# Designing a minibinder against AlgR

The target is AlgR, a bacterial two-component response regulator of the LytT family.

Target sequence: MDKVTQRQQIAAKTYRGVELIPTENIYYFLADQKYVSVRHKNGSVLIDETLKELEQEFGNRFIRIHRNALISLDYLDGLELVSAGQYQVRCREIDERLAVSRRHLPTLRNKIFHL

Starting binder: MSLADYLVNELDEIAEEHIDNGLPKGETRRRLYGLLRIAEASGDKRAIDDARQFIEEVERDYLNQ

The two are predicted to dock like this:
Amino acid sequence: MDKVTQRQQIAAKTYRGVELIPTENIYYFLADQKYVSVRHKNGSVLIDETLKELEQEFGNRFIRIHRNALISLDYLDGLELVSAGQYQVRCREIDERLAVSRRHLPTLRNKIFHL
Amino acid sequence: MSLADYLVNELDEIAEEHIDNGLPKGETRRRLYGLLRIAEASGDKRAIDDARQFIEEVERDYLNQ
């Protein structure tokens, strides 16, 4: 049973104030040094939360694909082999591809084939 | 599982611990380079090359800030 404490929006501080990002609009989270980048329908924004915290809160909707990345199951479009043993995920509506680490590949493959 | 594959998995787990749980940079380095010394002692060229490349990436992306 999903608890009511899962956020429906993430607040990100920006130069102009605070941007509220509906979690349903998020394609992926990417750890970049000391911040996490939130890629969403209107661009990208940085937040001061960890992938571990995000994974714990949103694990029913996002899956860890790499030590540095969580991808939305709603926007996950495919798993592509790009070279010997190296996989990437395709995300709907955007052109960037995200690397899948070897440690996370088995769990991702299992999830894809049981959706 | 090859030695190279095993060591890269262990290195990745250390890097993820740094990202997820705030393992200090000094301790992260100690653990990474400890595994590199194991790879070097093995004499396995692939294990050595893969470990060095992995550690270089982690240093660039997360530790040299």

All structures and binding outcomes here are computational predictions, and none has been measured.

## Step 1: Asp12→Ser

The starting binder is the first template, the design that each variant must beat. Its Asp12, on helix 1, forms salt bridges with target Arg67 and Arg103. With Asp12→Ser, the binder is predicted to bind far less readily. No reliable pose emerges, probably because serine lacks the carboxylate that reaches both arginines.

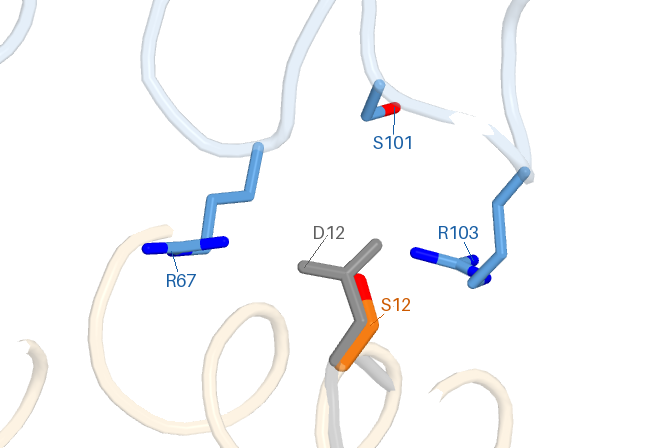
Asp12→Ser overlaid on the template's pose near target Arg67, Ser101 and Arg103, with the old side chain gray, the new one orange and target residues blue. Each close-up shows one of several predicted models, with close polar atoms joined by dashes; the text goes by what most predictions agree on, which may be fewer bonds.

## Step 2: Val8→Pro + Asn9→Gly

On helix 1, Val8 makes no lasting target contact, while Asn9 rests against target Arg103. The pair yields a binder expected to grip much less firmly than the template. Its placement is uncertain. Proline and glycine both tend to destabilize helices, so either could be responsible.

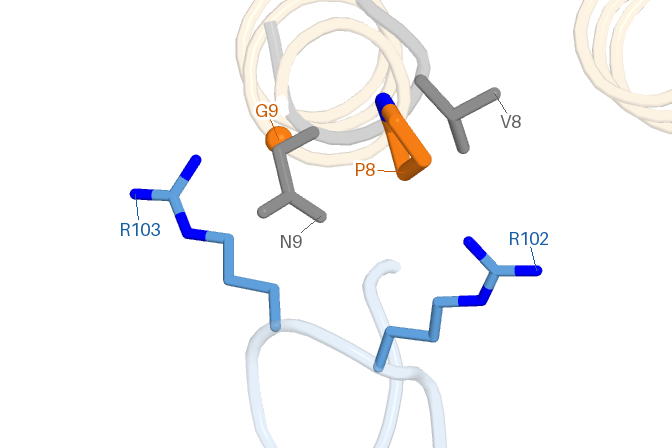
Val8→Pro + Asn9→Gly beside target Arg102 and Arg103.

## Step 3: Leu11→Ala

Leu11, also on helix 1, has no steady contact with AlgR. Swap in alanine and the design is modelled as binding much like the template, which is retained. Ala11 likewise stays off the target, although binder Tyr62 now leans on target Arg67. The larger side chain seems dispensable.

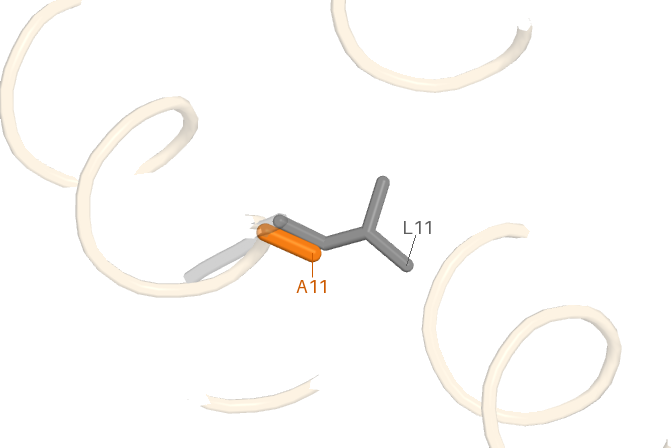
Leu11→Ala, with no target residue near enough to show.

## Step 4: Glu13→Trp + Glu57→Gln

Glu13 on helix 1 grazes target Arg103, and Glu57 on helix 3 grazes target Arg67. So altered, the binder is predicted to bind less readily. It finds no dependable pose. Losing two acids near arginines may matter, as may tryptophan's bulk, but the effects cannot be separated.

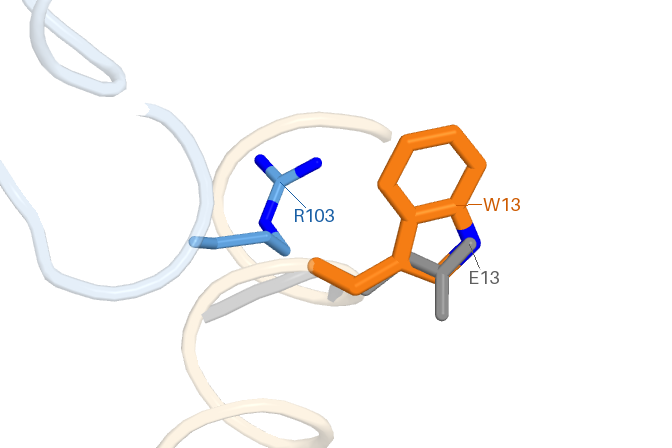
Glu13→Trp beside target Arg103.

## Step 5: Glu57→Arg + Val58→Trp

Both helix 3 residues only brush target Arg67. Replacing them gives a far looser computed grip. The model cannot place this variant with confidence. Binder Arg57 might repel target Arg67, or the large indole at 58 might crowd the site.

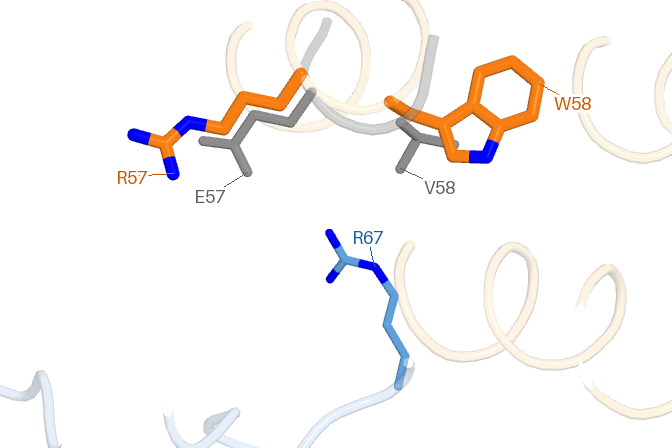
Glu57→Arg + Val58→Trp overlaid on the template's pose near target Arg67.

## Step 6: Asn9→Arg

Asn9 lies against target Arg103. With arginine there, the design ends up a weaker predicted binder. No convincing pose is found. The site may suit a compact side chain, and a positive charge is probably unwelcome so near target Arg102 and Arg103.

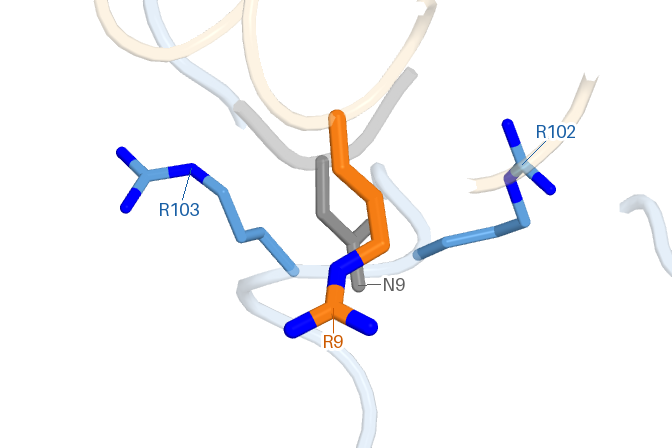
Asn9→Arg beside target Arg102 and Arg103.

## Step 7: Tyr62→Trp

Tyr62, on helix 3, hydrogen-bonds to target Asn68. Given tryptophan instead, the binder is expected to bind more readily, and it becomes the template. Trp62 gives up that bond and packs against target Ala31, Asp32 and Gln33, while binder Glu57 gains a salt bridge to target Arg67. The broader ring probably covers enough surface to outweigh the lost bond.

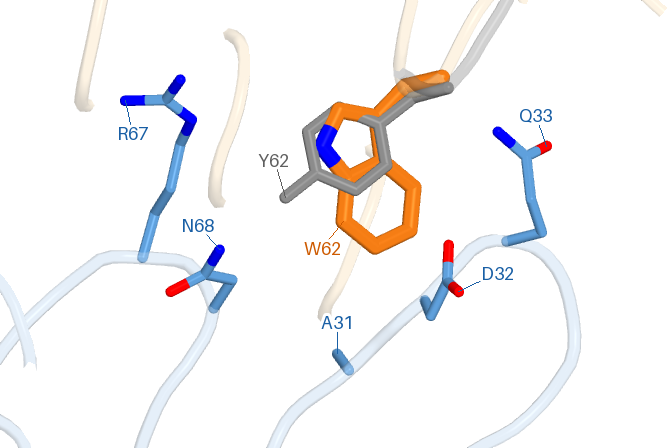
Tyr62→Trp among target Ala31, Asp32, Gln33, Arg67 and Asn68.

## Step 8: Glu13→Lys + Arg46→Glu

Glu13 now packs against target Arg103, and Arg46 on helix 3 sits close to the like-charged target Arg102. These replacements yield a firmer modelled grip, and both enter the template. Lys13 still rests on Arg103, whereas Glu46 makes no stable target contact. Relief of repulsion at 46 is plausible, though neither replacement is tested alone.

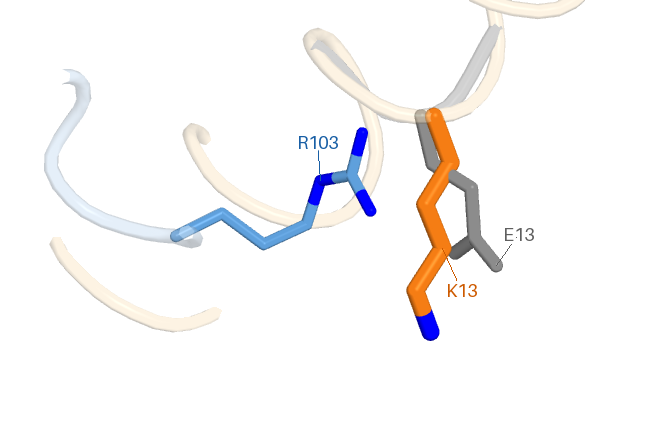
Glu13→Lys beside target Arg103.

## Step 9: Asp5→Leu + Asp20→Ile

Near opposite ends of helix 1, Asp5 forms a salt bridge with target Arg102, and Asp20 forms one with target Arg64 while touching target Lys52. Swap in these hydrophobic residues and predicted binding is far weaker. No trustworthy pose remains, perhaps because neither new side chain can pair with a positive charge.

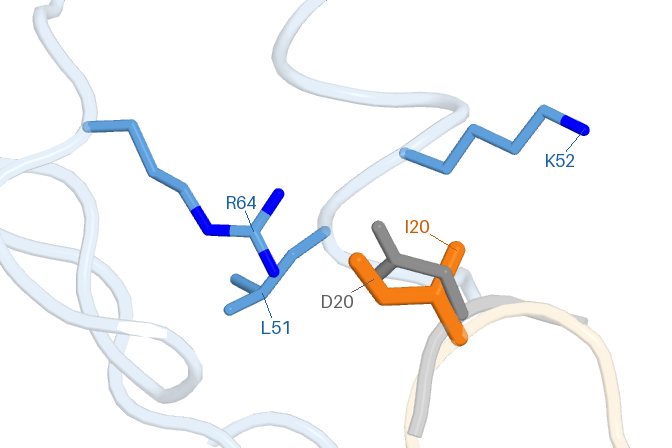
Asp20→Ile overlaid on the template's pose near target Leu51, Lys52 and Arg64.

## Step 10: Asn64→Asp

Asn64, in the binder's tail, has no regular partner on AlgR. With aspartate there, the binder is computed to bind less readily. Asp64 also stays clear of the target, and the distant binder Asp5 stops packing against target Arg102. The local contacts offer no explanation.

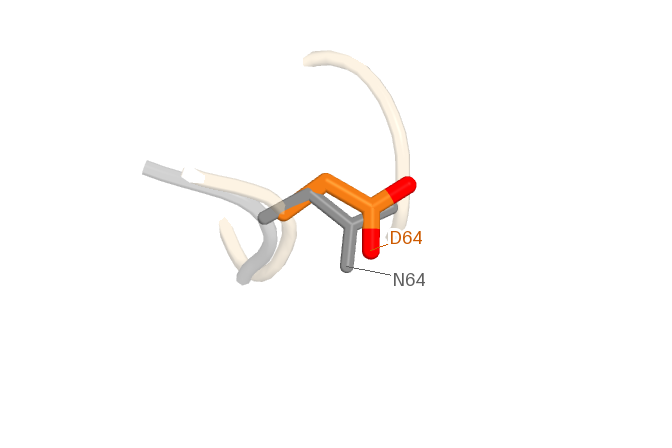
Asn64→Asp, with no target residue within drawing range.

## Step 11: Asn9→Gln + Gln65→Leu

Asn9 packs against target Arg103, and the terminal Gln65 skims target Gln33. The pair yields a binder predicted to grip far less firmly. Gln9 only grazes Arg103, Leu65 has no lasting contact, and binder Asp5 loses its packing on target Arg102. A poorer fit at 9 would agree with step 6, but Leu65 may contribute.

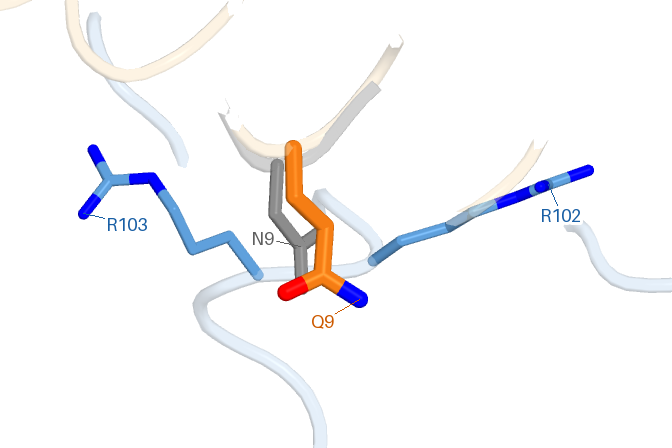
Asn9→Gln beside target Arg102 and Arg103.

## Step 12: Leu11→Ala + Leu35→Tyr

Neither Leu11 on helix 1 nor Leu35 on helix 2 holds a contact with AlgR. Swap in both and the design is a stronger predicted binder, so it becomes the template. The new residues also lie off the interface, so contacts do not explain the gain. Ala11 alone made little difference on the starting template, which hints that Tyr35 or the combination adjusts how the helices pack.

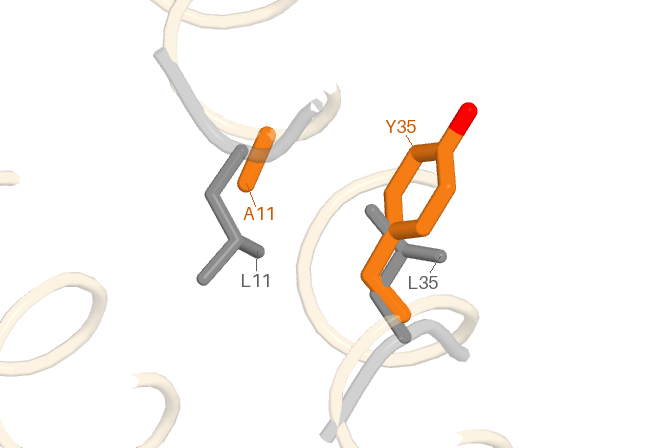
Leu11→Ala + Leu35→Tyr, with no target residue close enough to appear.

## Step 13: Asp20→Asn + Asn64→Gln

Asp20 pairs with target Arg64 and touches target Lys52, while the binder's Asn64 has no steady partner. The variant is expected to bind far less readily. Its pose is unresolved. Asparagine keeps aspartate's shape without its charge, suggesting a lost salt bridge, although step 10 shows that binder position 64 can also matter.

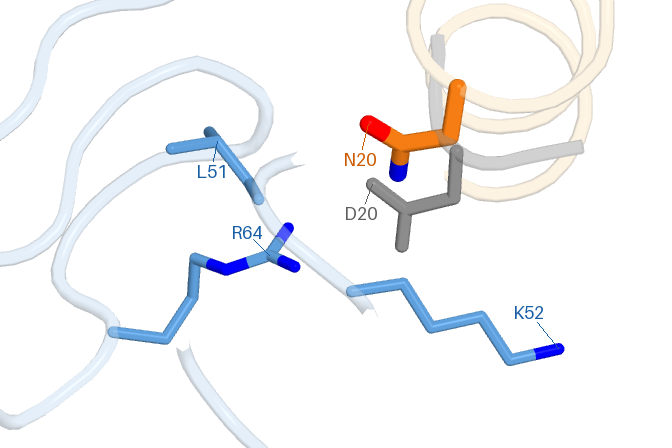
Asp20→Asn near target Leu51, Lys52 and Arg64.

## Step 14: Glu16→Gln + Asn21→His

On helix 1, Glu16 forms salt bridges with target Arg64 and Arg103, packs against target Arg67 and hydrogen-bonds to target His104. Asn21 hydrogen-bonds to target Lys52. Replacing both gives a much looser modelled grip. No confident placement results. Neutralizing the well-connected Glu16 is a likely cause, but His21 may share the blame.

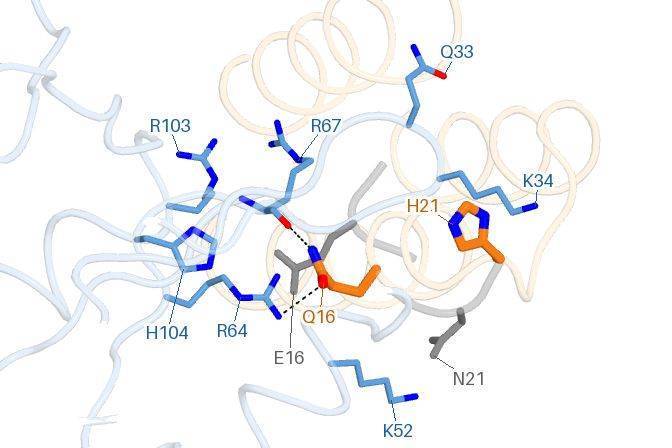
Glu16→Gln + Asn21→His among target Gln33, Lys34, Lys52, Arg64, Arg67, Arg103 and His104.

## Step 15: Asp12→Leu + Glu16→Asp

Between them, these helix 1 acids pair with target Arg64, Arg67 and Arg103. Swap in leucine and aspartate and the design ends up a far weaker predicted binder. It adopts no reliable pose. Leucine removes one charge and aspartate shortens the reach of the other, either of which could disrupt the network.

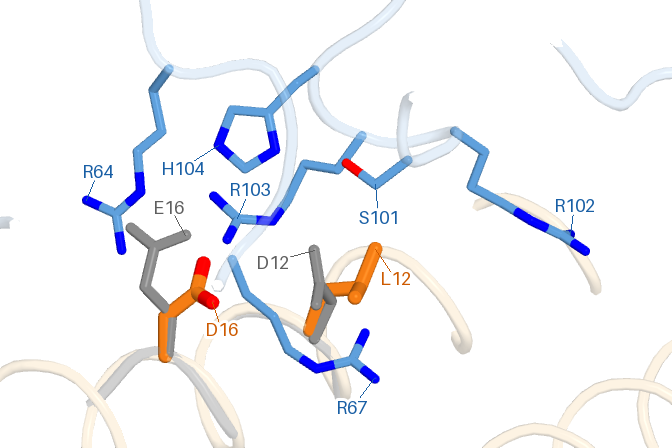
Asp12→Leu + Glu16→Asp overlaid on the template's pose near target Arg64, Arg67, Ser101, Arg102, Arg103 and His104.

## Step 16: Val8→Arg

In the current template, Val8 rests against target Arg102. With arginine there, the binder is computed to bind less readily. Arg8 keeps that contact but brings two positive charges together, which probably costs more than the packing returns. Binder Asp12 also loses its packing on target Arg103, while binder Gln65 settles against target Gln33.

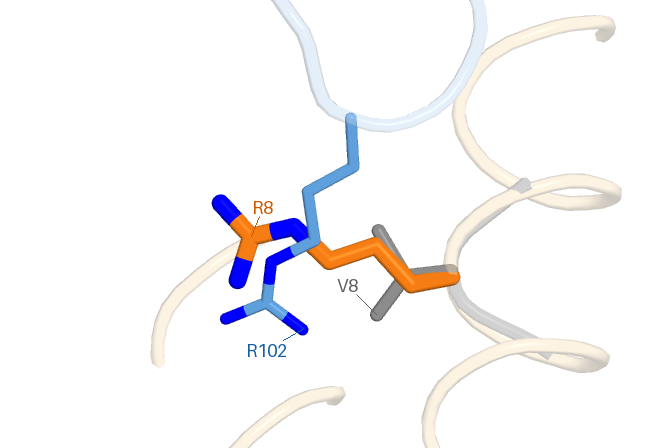
Val8→Arg beside target Arg102.

## Step 17: Asp12→Ser + Ala15→Thr

Asp12 bridges target Arg67 and Arg103, and nearby Ala15 just brushes Arg67. The pair yields a less firm predicted grip. The binder takes a different pose, with Ser12 hydrogen-bonding to the backbone of target Arg102 and Thr15 against target Pro106. These contacts apparently fail to make up for the lost salt bridges.

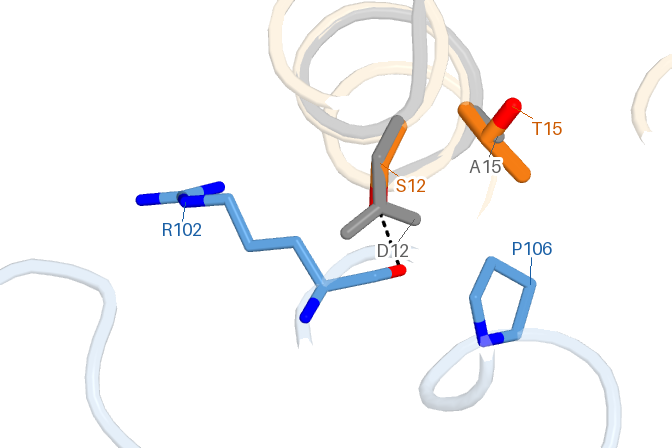
Asp12→Ser + Ala15→Thr near target Arg102 and Pro106, with the old binder overlaid on the new pose.

## Step 18: Asp12→Glu + Leu32→Met

Asp12 both packs against and pairs with target Arg67 and Arg103, whereas Leu32 on helix 2 has no steady target contact. Swap in both replacements and expected binding is far weaker. Glu12 keeps both salt bridges and adds hydrogen bonds to target Ser101 and the Arg67 backbone, but no longer packs on Arg103. Met32 stays off the interface. The contacts do not account for so large a loss, which could reflect strain from the longer acid or an internal effect of Met32.

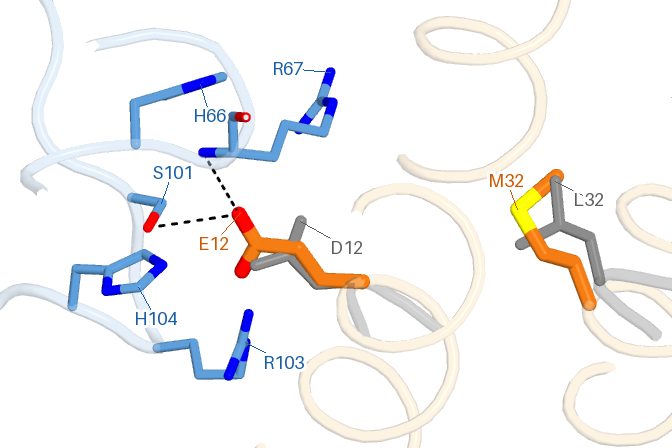
Asp12→Glu + Leu32→Met near target His66, Arg67, Ser101, Arg103 and His104.

## The final design and what AlgR wants

The best design is the template from step 12, carrying Leu11→Ala + Glu13→Lys + Leu35→Tyr + Arg46→Glu + Tyr62→Trp. It is predicted to bind far better than the starting binder, through a confidently modelled interface.

Final binder: MSLADYLVNEADKIAEEHIDNGLPKGETRRRLYGYLRIAEASGDKEAIDDARQFIEEVERDWLNQ

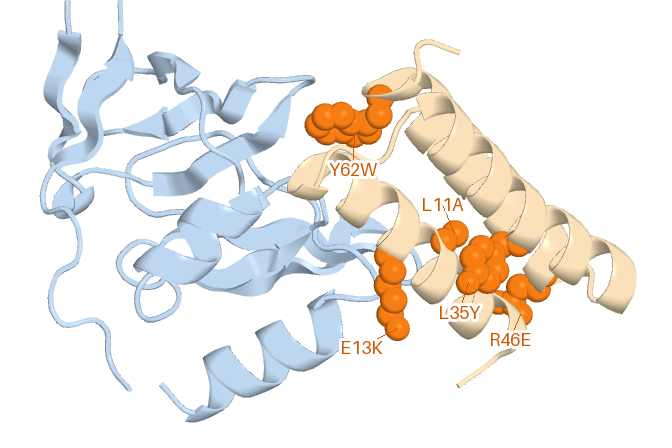
The final complex, with the target pale blue, the binder pale orange and the side chains that differ from the start as orange spheres.

The predictions favor a stripe of acids along binder helix 1, facing the target's arginines. Asp5 meets target Arg102, Asp12 bridges target Arg67 and Arg103, Glu16 bridges target Arg64 and Arg103, and Asp20 meets target Arg64. On binder helix 3, Asp50 and Glu57 add salt bridges to target Arg102 and Arg67, respectively.

Around these charges, the models favor compact Val8 and Asn9 against target Arg102 and Arg103, and a broad aromatic ring at binder position 62 over target Ala31, Asp32 and Gln33. Binder Ile19 and Phe54 pack on target Arg67, though neither is varied here.

The predictions argue against neutralizing or resizing the helix 1 acids, although only Asp12→Ser is tested alone. They also disfavor helix breakers or arginine at binder positions 8 and 9. Positive charge is not excluded everywhere, since Lys13 is accommodated, but the models favor keeping it away from target Arg102.